# Side-chain swaps in a nanobody against a RelE/ParE family toxin

The surface covered by this nanobody (VHH) comprises the target's N-terminal strand, a nearby strand and loop, and helices from both ends of the chain. The target is a type II toxin-antitoxin system RelE/ParE family toxin from Gammaproteobacteria. Every structure and outcome here comes from a computer model, with no laboratory measurement behind it.

Target sequence: MKKFAFVNDAAEREYRALPADIQDEFGKDLRLIQYGQEPKLPIDFLDGIGIGVIELKINGSPAYRCVYVAKYLDTVVVLHSFKKTTNGVDRKAKGVAEQRLKVLMADVRESERCKKR

Starting nanobody: QLQLVESGGGLVQPGGSLRLSCEASGFTIITEIMGWYRQAPGKQRELVAYIVFNIIIKYADSVKGRFTISRDNAKNTVYLQMNSLRPEDTAIYYCAKTDSTFYPDDDYYWGKGTPVTVSS

Predicted complex (target, then binder):
Amino acid sequence: MKKFAFVNDAAEREYRALPADIQDEFGKDLRLIQYGQEPKLPIDFLDGIGIGVIELKINGSPAYRCVYVAKYLDTVVVLHSFKKTTNGVDRKAKGVAEQRLKVLMADVRESERCKKR
Amino acid sequence: QLQLVESGGGLVQPGGSLRLSCEASGFTIITEIMGWYRQAPGKQRELVAYIVFNIIIKYADSVKGRFTISRDNAKNTVYLQMNSLRPEDTAIYYCAKTDSTFYPDDDYYWGKGTPVTVSS
């Protein structure tokens, strides 16, 4: 089973601020992904941010999103969770996820150096 | 197999400092979720801090700005630097390994604990 983490405190606060039923729906899929299974919610691949970055989607009024990556360090890492405020492209949310991925990649590079020993 | 050995606890006056150490054996901490937890008499065990890899770090609100979690991968050791200690920090401090920073029901592997007393 993969480990599960939020990339930082802000990412955890965003997730915990979601409605409880939304947290439960995303949480079920994140748990499946920890077990190496496919999510059941609709997804988008956010390759522009990074390879393996995936957005889980709960559609409706309002709609919700949860952006994660699971290809590094045997861990499912949640980068950003939010309520959609616009239709179509959400440039601010993608920028947040991209910046947090950069921080995570510093950890990935450090872990790869340690494994070479 | 797996072992977590805490050290560095003791008696300290309010405003003082202690550094706790947790040496791991039987596994490498590099890719693990490592944390410090504490339990005061008559209270439930609570999170103090966790570290995932090198950079993903969380602190309990009660210790932010006073405590620092870190690790030394070469020594396979996790540290908790505790500054500006208060009487309410008095507890047994436990090192732990876990699979999640969010789900409370995941398995924890606990160390023996090291007691910390903050008193005049």
């Amino acid at each position: 089973m993969k480990k599960f983490a939020f990339v930082n405190d802000a990412a955890e606060r965003e997730y915990r601020a979601l409605p409880a039923d939304i947290q439960d729906e995303f949480g079920k899929d994140l748990r499946l992904i920890q077990y190496g299974q496919e999510p059941k919610l609709p997804i988008d691949f956010l390759d522009g941010i990074g390879i393996g970055v995936i957005e889980l989607k709960i559609n409706g009024s309002p709609a919700y999103r949860c952006v994660y990556v699971a290809k590094y360090l045997d861990t499912v890492v949640v980068l950003h969770s939010f309520k959609k405020t616009t239709n179509g492209v959400d440039r601010k949310a993608k920028g947040v996820a991209e910046q947090r991925l950069k921080v995570l990649m510093a950890d990935v590079r450090e872990s790869e150096r340690c494994k070479k020993r | 197999q797996l072992q977590l050995v805490e050290s560095g606890g003791g008696l300290v006056q309010p405003g003082g400092s202690l550094r706790l150490s947790c040496e791991a054996s039987g596994f490498t901490i590099i890719t693990e979720i490592m944390g410090w937890y504490r339990q005061a008499p008559g209270k439930q065990r609570e999170l103090v801090a966790y570290i995932v890899f090198n950079i993903i770090i969380k602190y309990a609100d009660s210790v932010k700005g006073r405590f620092t979690i870190s690790r030394d991968n070469a020594k396979n050791t996790v540290y908790l630097q505790m500054n500006s200690l208060r009487p309410e920090d008095t507890a047994i401090y436990y090192c732990a390994k876990t699979d999640s920073t969010f789900y409370p029901d995941d398995d924890y592997y606990w160390g023996k604990g090291t007691p910390v007393t903050v008193s005049s």

Residues are numbered sequentially along each chain, without an antibody numbering scheme. At the start, the binder's CDR3 pairs its backbone with target F4 and reaches toward target Y15, R16 and R31. CDR2 lies against target A5, V7, L73 and the C-terminal helix, while CDR1 meets target K3. Binder K58 forms salt bridges with target D9 and E12, and framework K64 also pairs with that D9. Each step applies one or more swaps to the parent sequence, meaning the best design so far, and is judged against it.

1. F53L seems to hurt predicted binding. In CDR2 of the parent, F53 rests against target L73, T75, L104 and D107, and with leucine there the model cannot place the binder reliably. The branched side chain may fit this arrangement less well than the flat ring, although that does not establish a need for a ring. The parent sequence stays.

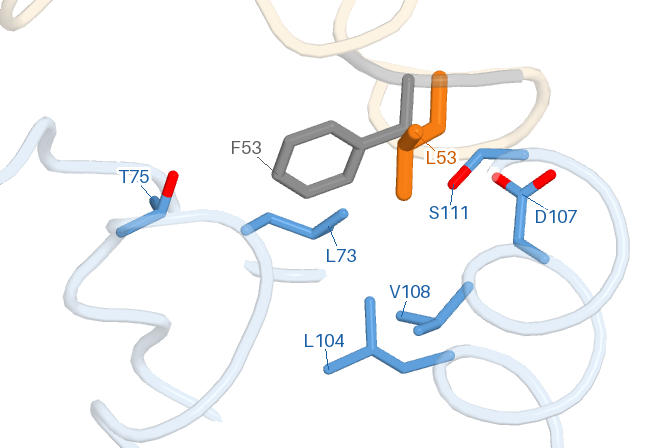
F53L near target L73, T75, L104 and D107, with the old side chain in gray, the new one in orange and target residues in blue. Dashes in these pictures mark polar contacts in a single prediction; the discussion ignores those that don't recur across predictions.

2. The prediction for T31I is, in a word, worse. Binder T31, in CDR1, hydrogen-bonds through its backbone to target K3, and the variant has no dependable pose. Isoleucine could offer the same backbone bond, so the cost may come from putting a larger, hydrophobic group in polar surroundings. The swap is dropped.

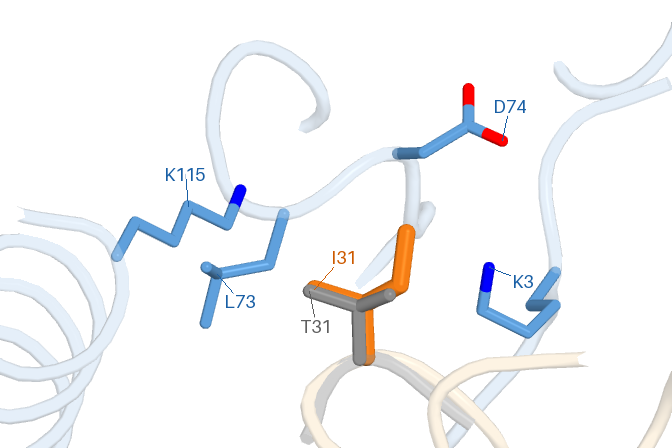
T31I with target K3, L73, D74 and K115.

3. Given Y103D, the model expects diminished binding. The CDR3 tyrosine lies against target F4 and R31 and hydrogen-bonds to the backbone of target G27. Where the aspartate variant sits is uncertain. A short carboxylate probably cannot replace the ring's surface or reach, even with an arginine nearby, and the tyrosine stays.

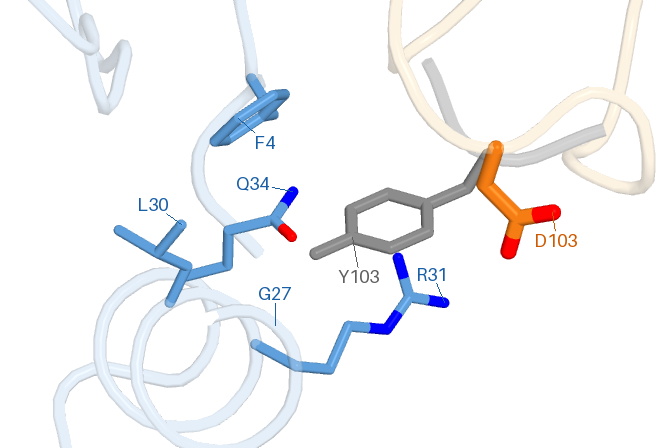
Y103D with target F4, G27 and R31.

4. T101R, applied to this binder, yields a predicted looser complex. In CDR3, T101 pairs backbone to backbone with target F4, makes a further hydrogen bond to that backbone and touches target A5. The variant gives no trustworthy placement and is discarded. A long, charged side chain is plausibly hard to accommodate so close to the target's strand.

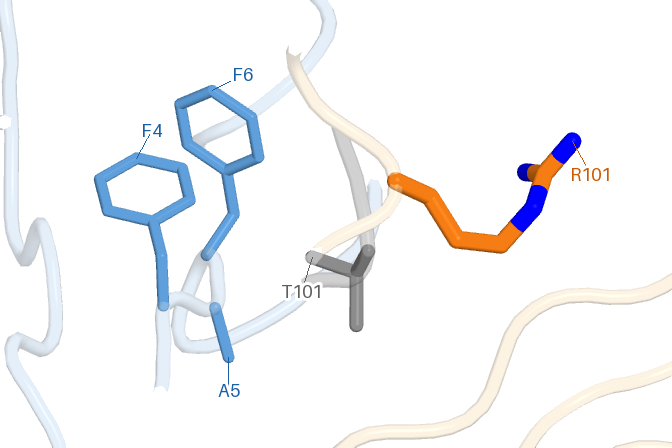
T101R beside target F4, A5 and F6.

5. S100D/T101S appears to weaken modelled binding. Binder S100 only grazes target F4, whereas T101 is held against the strand, and the double variant settles into no clear pose. Serine keeps threonine's hydroxyl but lacks its methyl group, so lost packing is one possible cause and the new charge at position 100 is another. Neither swap is kept.

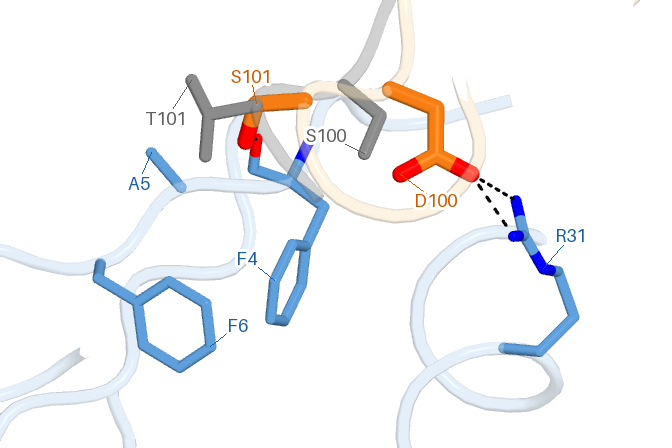
S100D/T101S with target F4, A5, F6 and R31.

6. In brief, T31D/F102L is predicted to be far better, and it becomes the parent sequence. Binder D31 keeps the backbone bond to target K3 and adds a salt bridge to target K115. Where binder F102 contacts target F4, F6, Y15 and R16, leucine sits against F4 and Y15, and the backbones of binder residues 101 and 102 now hydrogen-bond to target R16. Binder F53 loses target L104, and binder Y103 loses its packing with target F4 and its bond to G27. An acid may suit the nearby lysines, and leucine may let CDR3 settle more comfortably on the aromatic patch, but the credit cannot be divided between them.

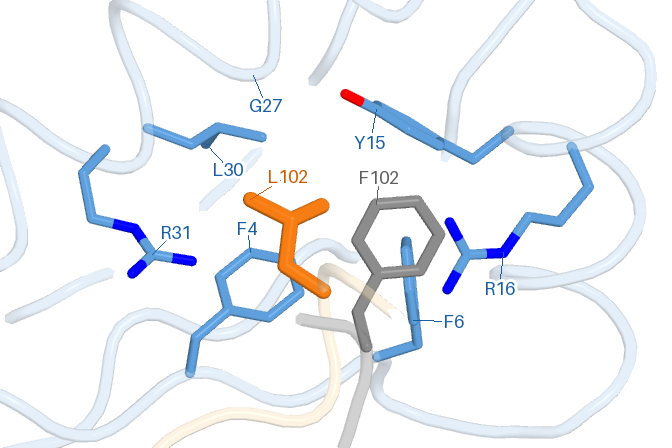
F102L among target F4, F6, Y15 and R16.

7. With T101V, the model expects improved binding, and the swap is carried forward. Valine gives up threonine's additional hydrogen bond to the backbone of target F4 but keeps the main-chain bonds to target F4 and R16, and it nestles against target F4, A5 and F6. Binder D99 gains a backbone bond to target Q34, and binder D107 gains a salt bridge to target R31. Valine has nearly threonine's shape, with a methyl in place of the hydroxyl, which suggests that this site rewards compact nonpolar packing.

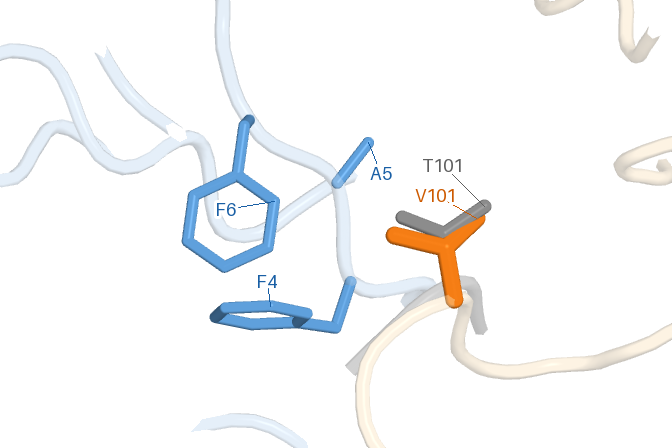
T101V beside target F4, A5 and F6.

8. L102Y/D107Q yields a much looser binder in the prediction. The parent's L102 now touches target F4, F6 and Y15, and tyrosine keeps these while adding contact with target R16 and a hydrogen bond to target Q23. Glutamine at binder position 107 forfeits the salt bridge to target R31. Despite gains elsewhere, binder I55 loses target L73 and V108, and binder I56 loses target V77. The lost charge pair and CDR2 packing may outweigh the additions, and both swaps are dropped.

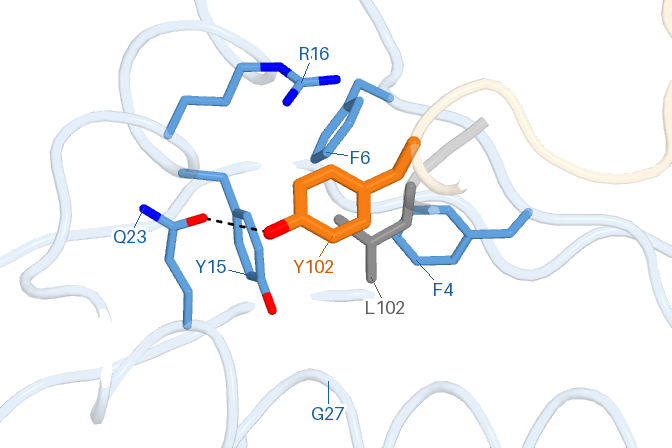
L102Y with target F4, F6, Y15, R16 and Q23.

9. D99Y seems to harm computed binding. This CDR3 position retains its backbone bonds to target F4 and Q34 and its contact with target M1, but no longer lies against target K3. CDR1 gains contacts with target K115, while binder I56 loses target V77. A small acid may suit the target's lysine-rich N-terminus better than a bulky ring does, and aspartate remains.

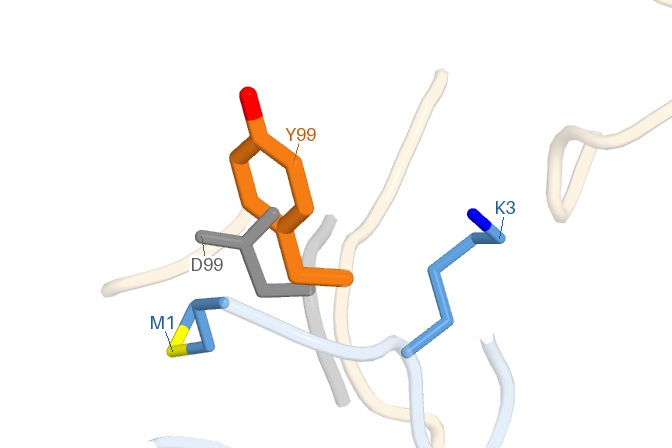
D99Y with target M1 and K3.

10. The predicted verdict on K58N/V101Y is far worse. In CDR2, N58 trades the salt bridges with target D9 and E12 for contact with target N8 and hydrogen bonds to the backbone of target F6 and D9. Binder Y101 keeps its main-chain bonds but loses valine's packing against target F4, A5 and F6, and the salt bridge from binder D107 to target R31 also goes. Lost charge pairing, an oversized residue at the strand, or both could be responsible. The parent sequence is unchanged.

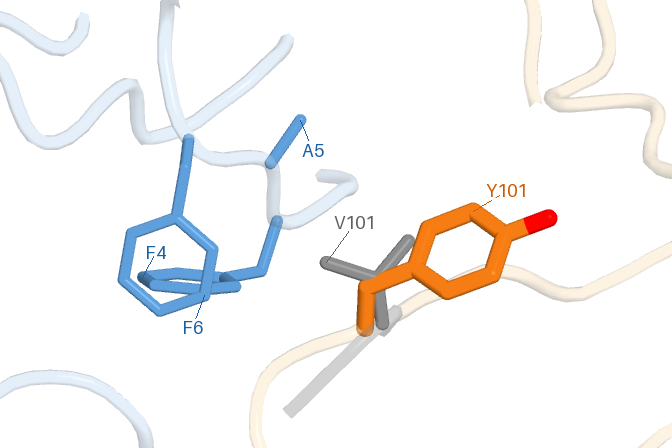
V101Y beside target F4, A5 and F6.

11. Given D31N/S100I, the model expects greatly diminished binding. In the parent, D31 bonds through its backbone to target K3, and S100 only brushes target F4 and Q34. The variant cannot be positioned with confidence and is set aside. Removing a charge from CDR1 or crowding CDR3 with isoleucine might matter, but the contacts do not settle the cause.

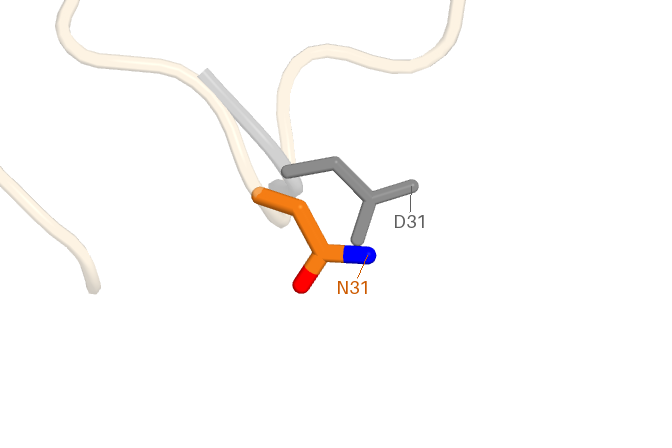
D31N, with the variant laid onto the earlier design's pose and no target residue close enough to be drawn.

12. Applied to the parent sequence, D99Y/S100M gives a far looser predicted binder and is not retained. The parent's D99 touches target M1 and K3 and makes backbone bonds to target F4 and Q34, while no reliable complex emerges for the variant. D99Y alone costs less in step 9, so methionine appears to add harm in this combination. Binder position 100 may need to stay small despite its marginal contact.

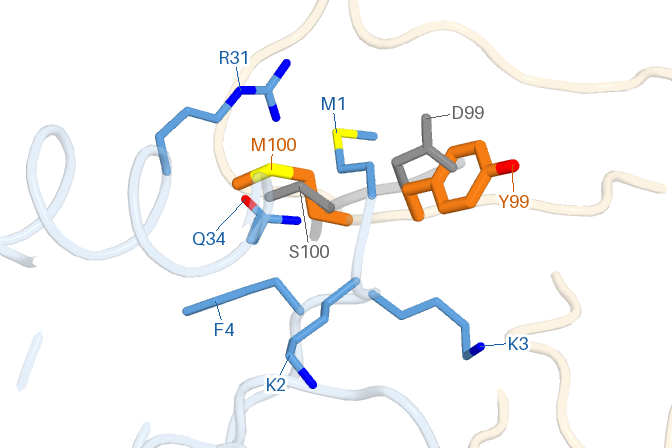
D99Y/S100M with target M1, K3, F4 and Q34.

13. I30V/L102R seems to hurt predicted binding severely. Binder I30 has no consistent target contact in the parent, and valine only skims target K115. Binder R102 still meets target F4 and Y15 and reaches G27 and Q34, but it leaves target F6 and brings its positive charge close to target R31. Binder V101 also loses its packing with target F4, and binder I55 with target V108. Repulsion is a plausible cause, although I30V cannot be excluded, and neither swap survives.

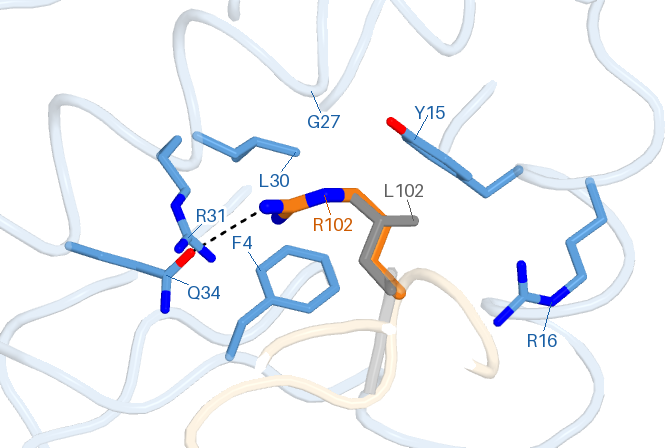
L102R with target F4, Y15, G27, R31 and Q34.

14. Put briefly, L102E is computed to be far worse. Leucine lies against the rings of target F4, F6 and Y15, and glutamate leaves the binder without a convincing pose. Although target arginines are nearby, the patch itself is aromatic, and burying a carboxylate there probably costs too much. Leucine stays.

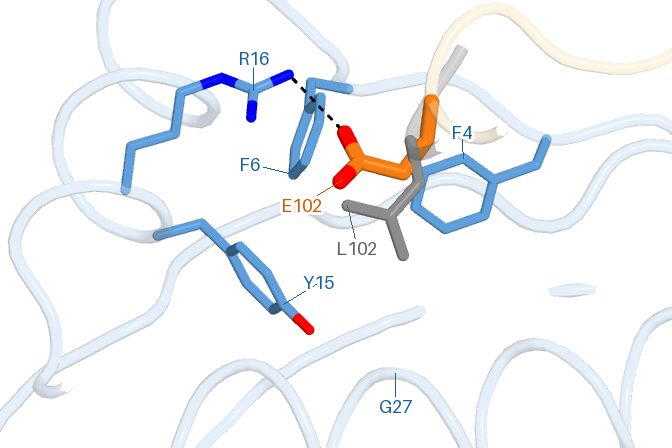
L102E among target F4, F6, Y15 and R16.

15. For L102Y/Y103D, the model expects reduced binding. Tyrosine at binder position 102 again adds target R16 and Q23 to leucine's contacts. Binder Y103, by now only lightly touching target G27, K28 and R31, becomes an aspartate with no stable partner. Y103D is also unfavorable in step 3, so the loss cannot be pinned on L102Y, and the contacts explain little. The parent sequence stands.

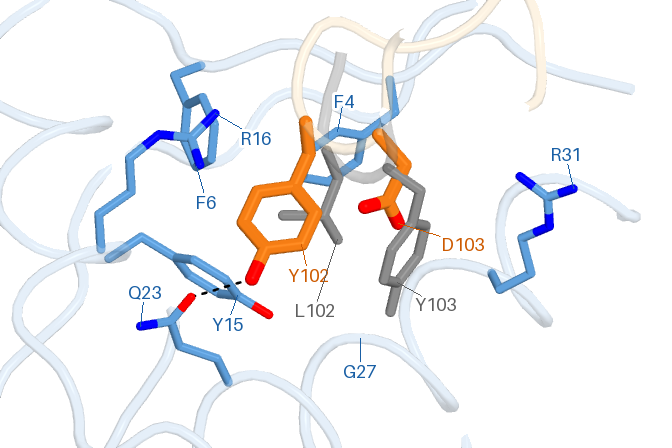
L102Y/Y103D with target F4, Y15, R16, Q23 and R31.

16. T98V produces a looser binder in the model and is dropped. Either side chain at this CDR3 position makes only glancing contact with target K3, so local contacts do not explain the result. Farther away, binder D31 and F53 gain contacts, while binder I55 loses target L73 and V108 and binder I56 loses target V77. The swap may act indirectly, by shifting how the loops sit.

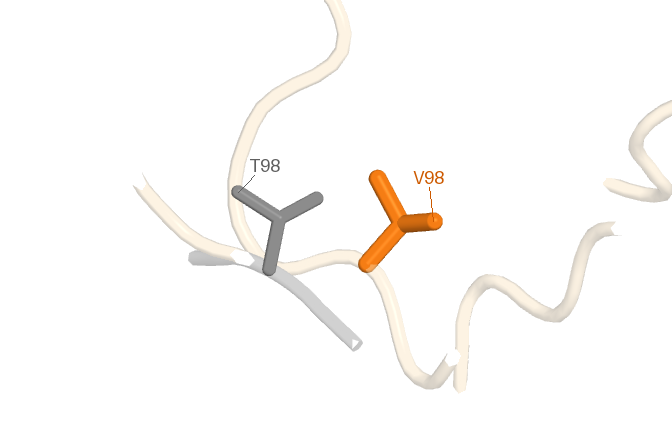
T98V, with no target residue near enough to be drawn.

17. L102H appears to damage predicted binding heavily. The parent's leucine contacts target F4, F6 and Y15, whereas the histidine variant has no well-defined placement. The polar imidazole is probably a poor substitute for an aliphatic group on this patch, and leucine is retained.

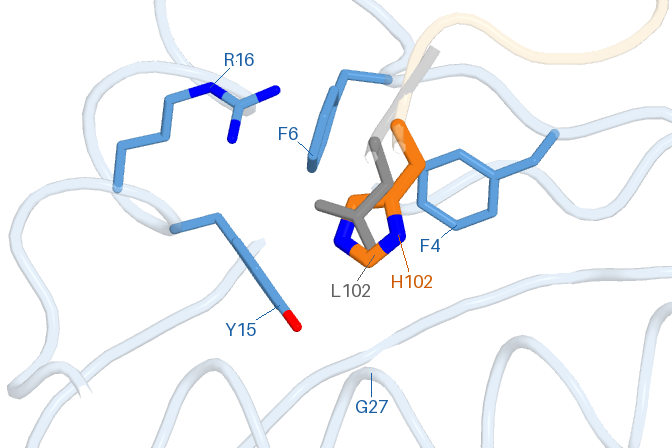
L102H among target F4, F6, Y15 and R16.

18. In a word, the prediction for F53G is better, and the swap is kept. In this parent, binder F53 rests only against target L73, a narrower role than in step 1, and glycine merely grazes target S111. Direct contacts do not account for the gain. Removing the side chain, which F53L does not do, may give CDR2 room or flexibility to seat I55 and I56, although the two swaps are made in different parents.

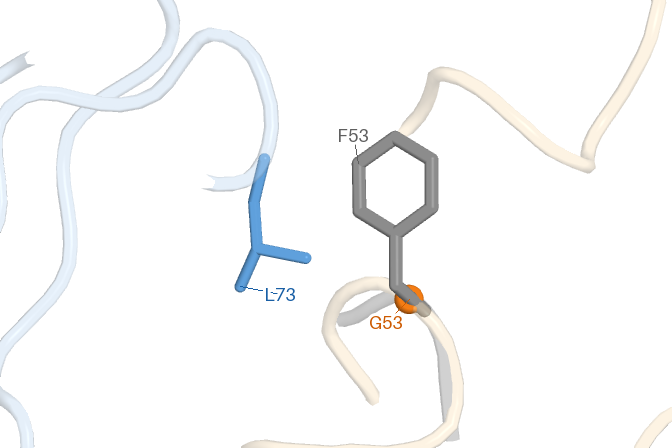
F53G beside target L73.

The best design overall carries T31D/F53G/T101V/F102L. It is predicted to bind far better than the starting nanobody, and its interface is modelled with confidence.

Final nanobody: QLQLVESGGGLVQPGGSLRLSCEASGFTIIDEIMGWYRQAPGKQRELVAYIVGNIIIKYADSVKGRFTISRDNAKNTVYLQMNSLRPEDTAIYYCAKTDSVLYPDDDYYWGKGTPVTVSS

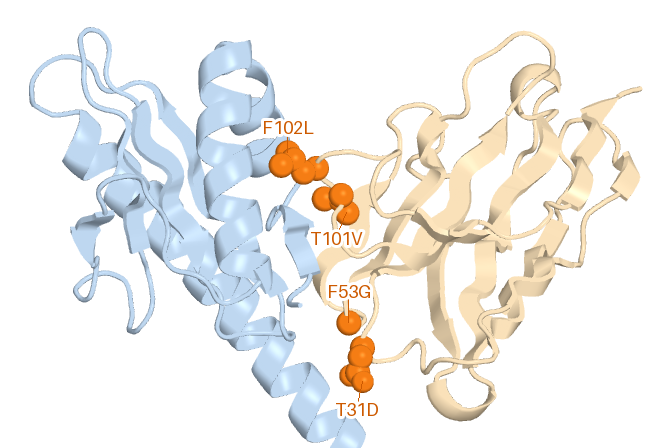
The whole final complex, with the target in pale blue, the binder in pale orange and the side chains that differ from the start as orange spheres.

The predictions favor a binder whose CDR3 backbone pairs with target F4 through positions 99 and 101 and hydrogen-bonds to target R16 and Q34. The preferred side chains are aspartate at 99, a compact valine at 101 against target F4, A5 and F6, and leucine at 102 against target F4, F6 and Y15. In CDR2, hydrophobic I55 and I56 cover the surface around target V7, L73, V77, L104 and V108, with glycine favored at binder position 53. Polar contacts surround this core: binder K58 pairs with target D9 and E12, binder K64 with target D9, and binder D107 with target R31, while the backbone of binder D31 bonds to target K3.

The predictions disfavor arginine at binder position 101, glutamate or histidine at 102, tyrosine at 99 and valine at 98, as well as T31I, F53L and Y103D in the starting design. Evidence from paired swaps, which is less certain, also argues against enlarging position 100, placing tyrosine at 101, placing arginine or tyrosine at 102, and removing the binder's charges at 31, 58 or 107. Added contacts alone do not ensure tighter predicted binding, particularly when they come with lost packing at binder I55 or I56.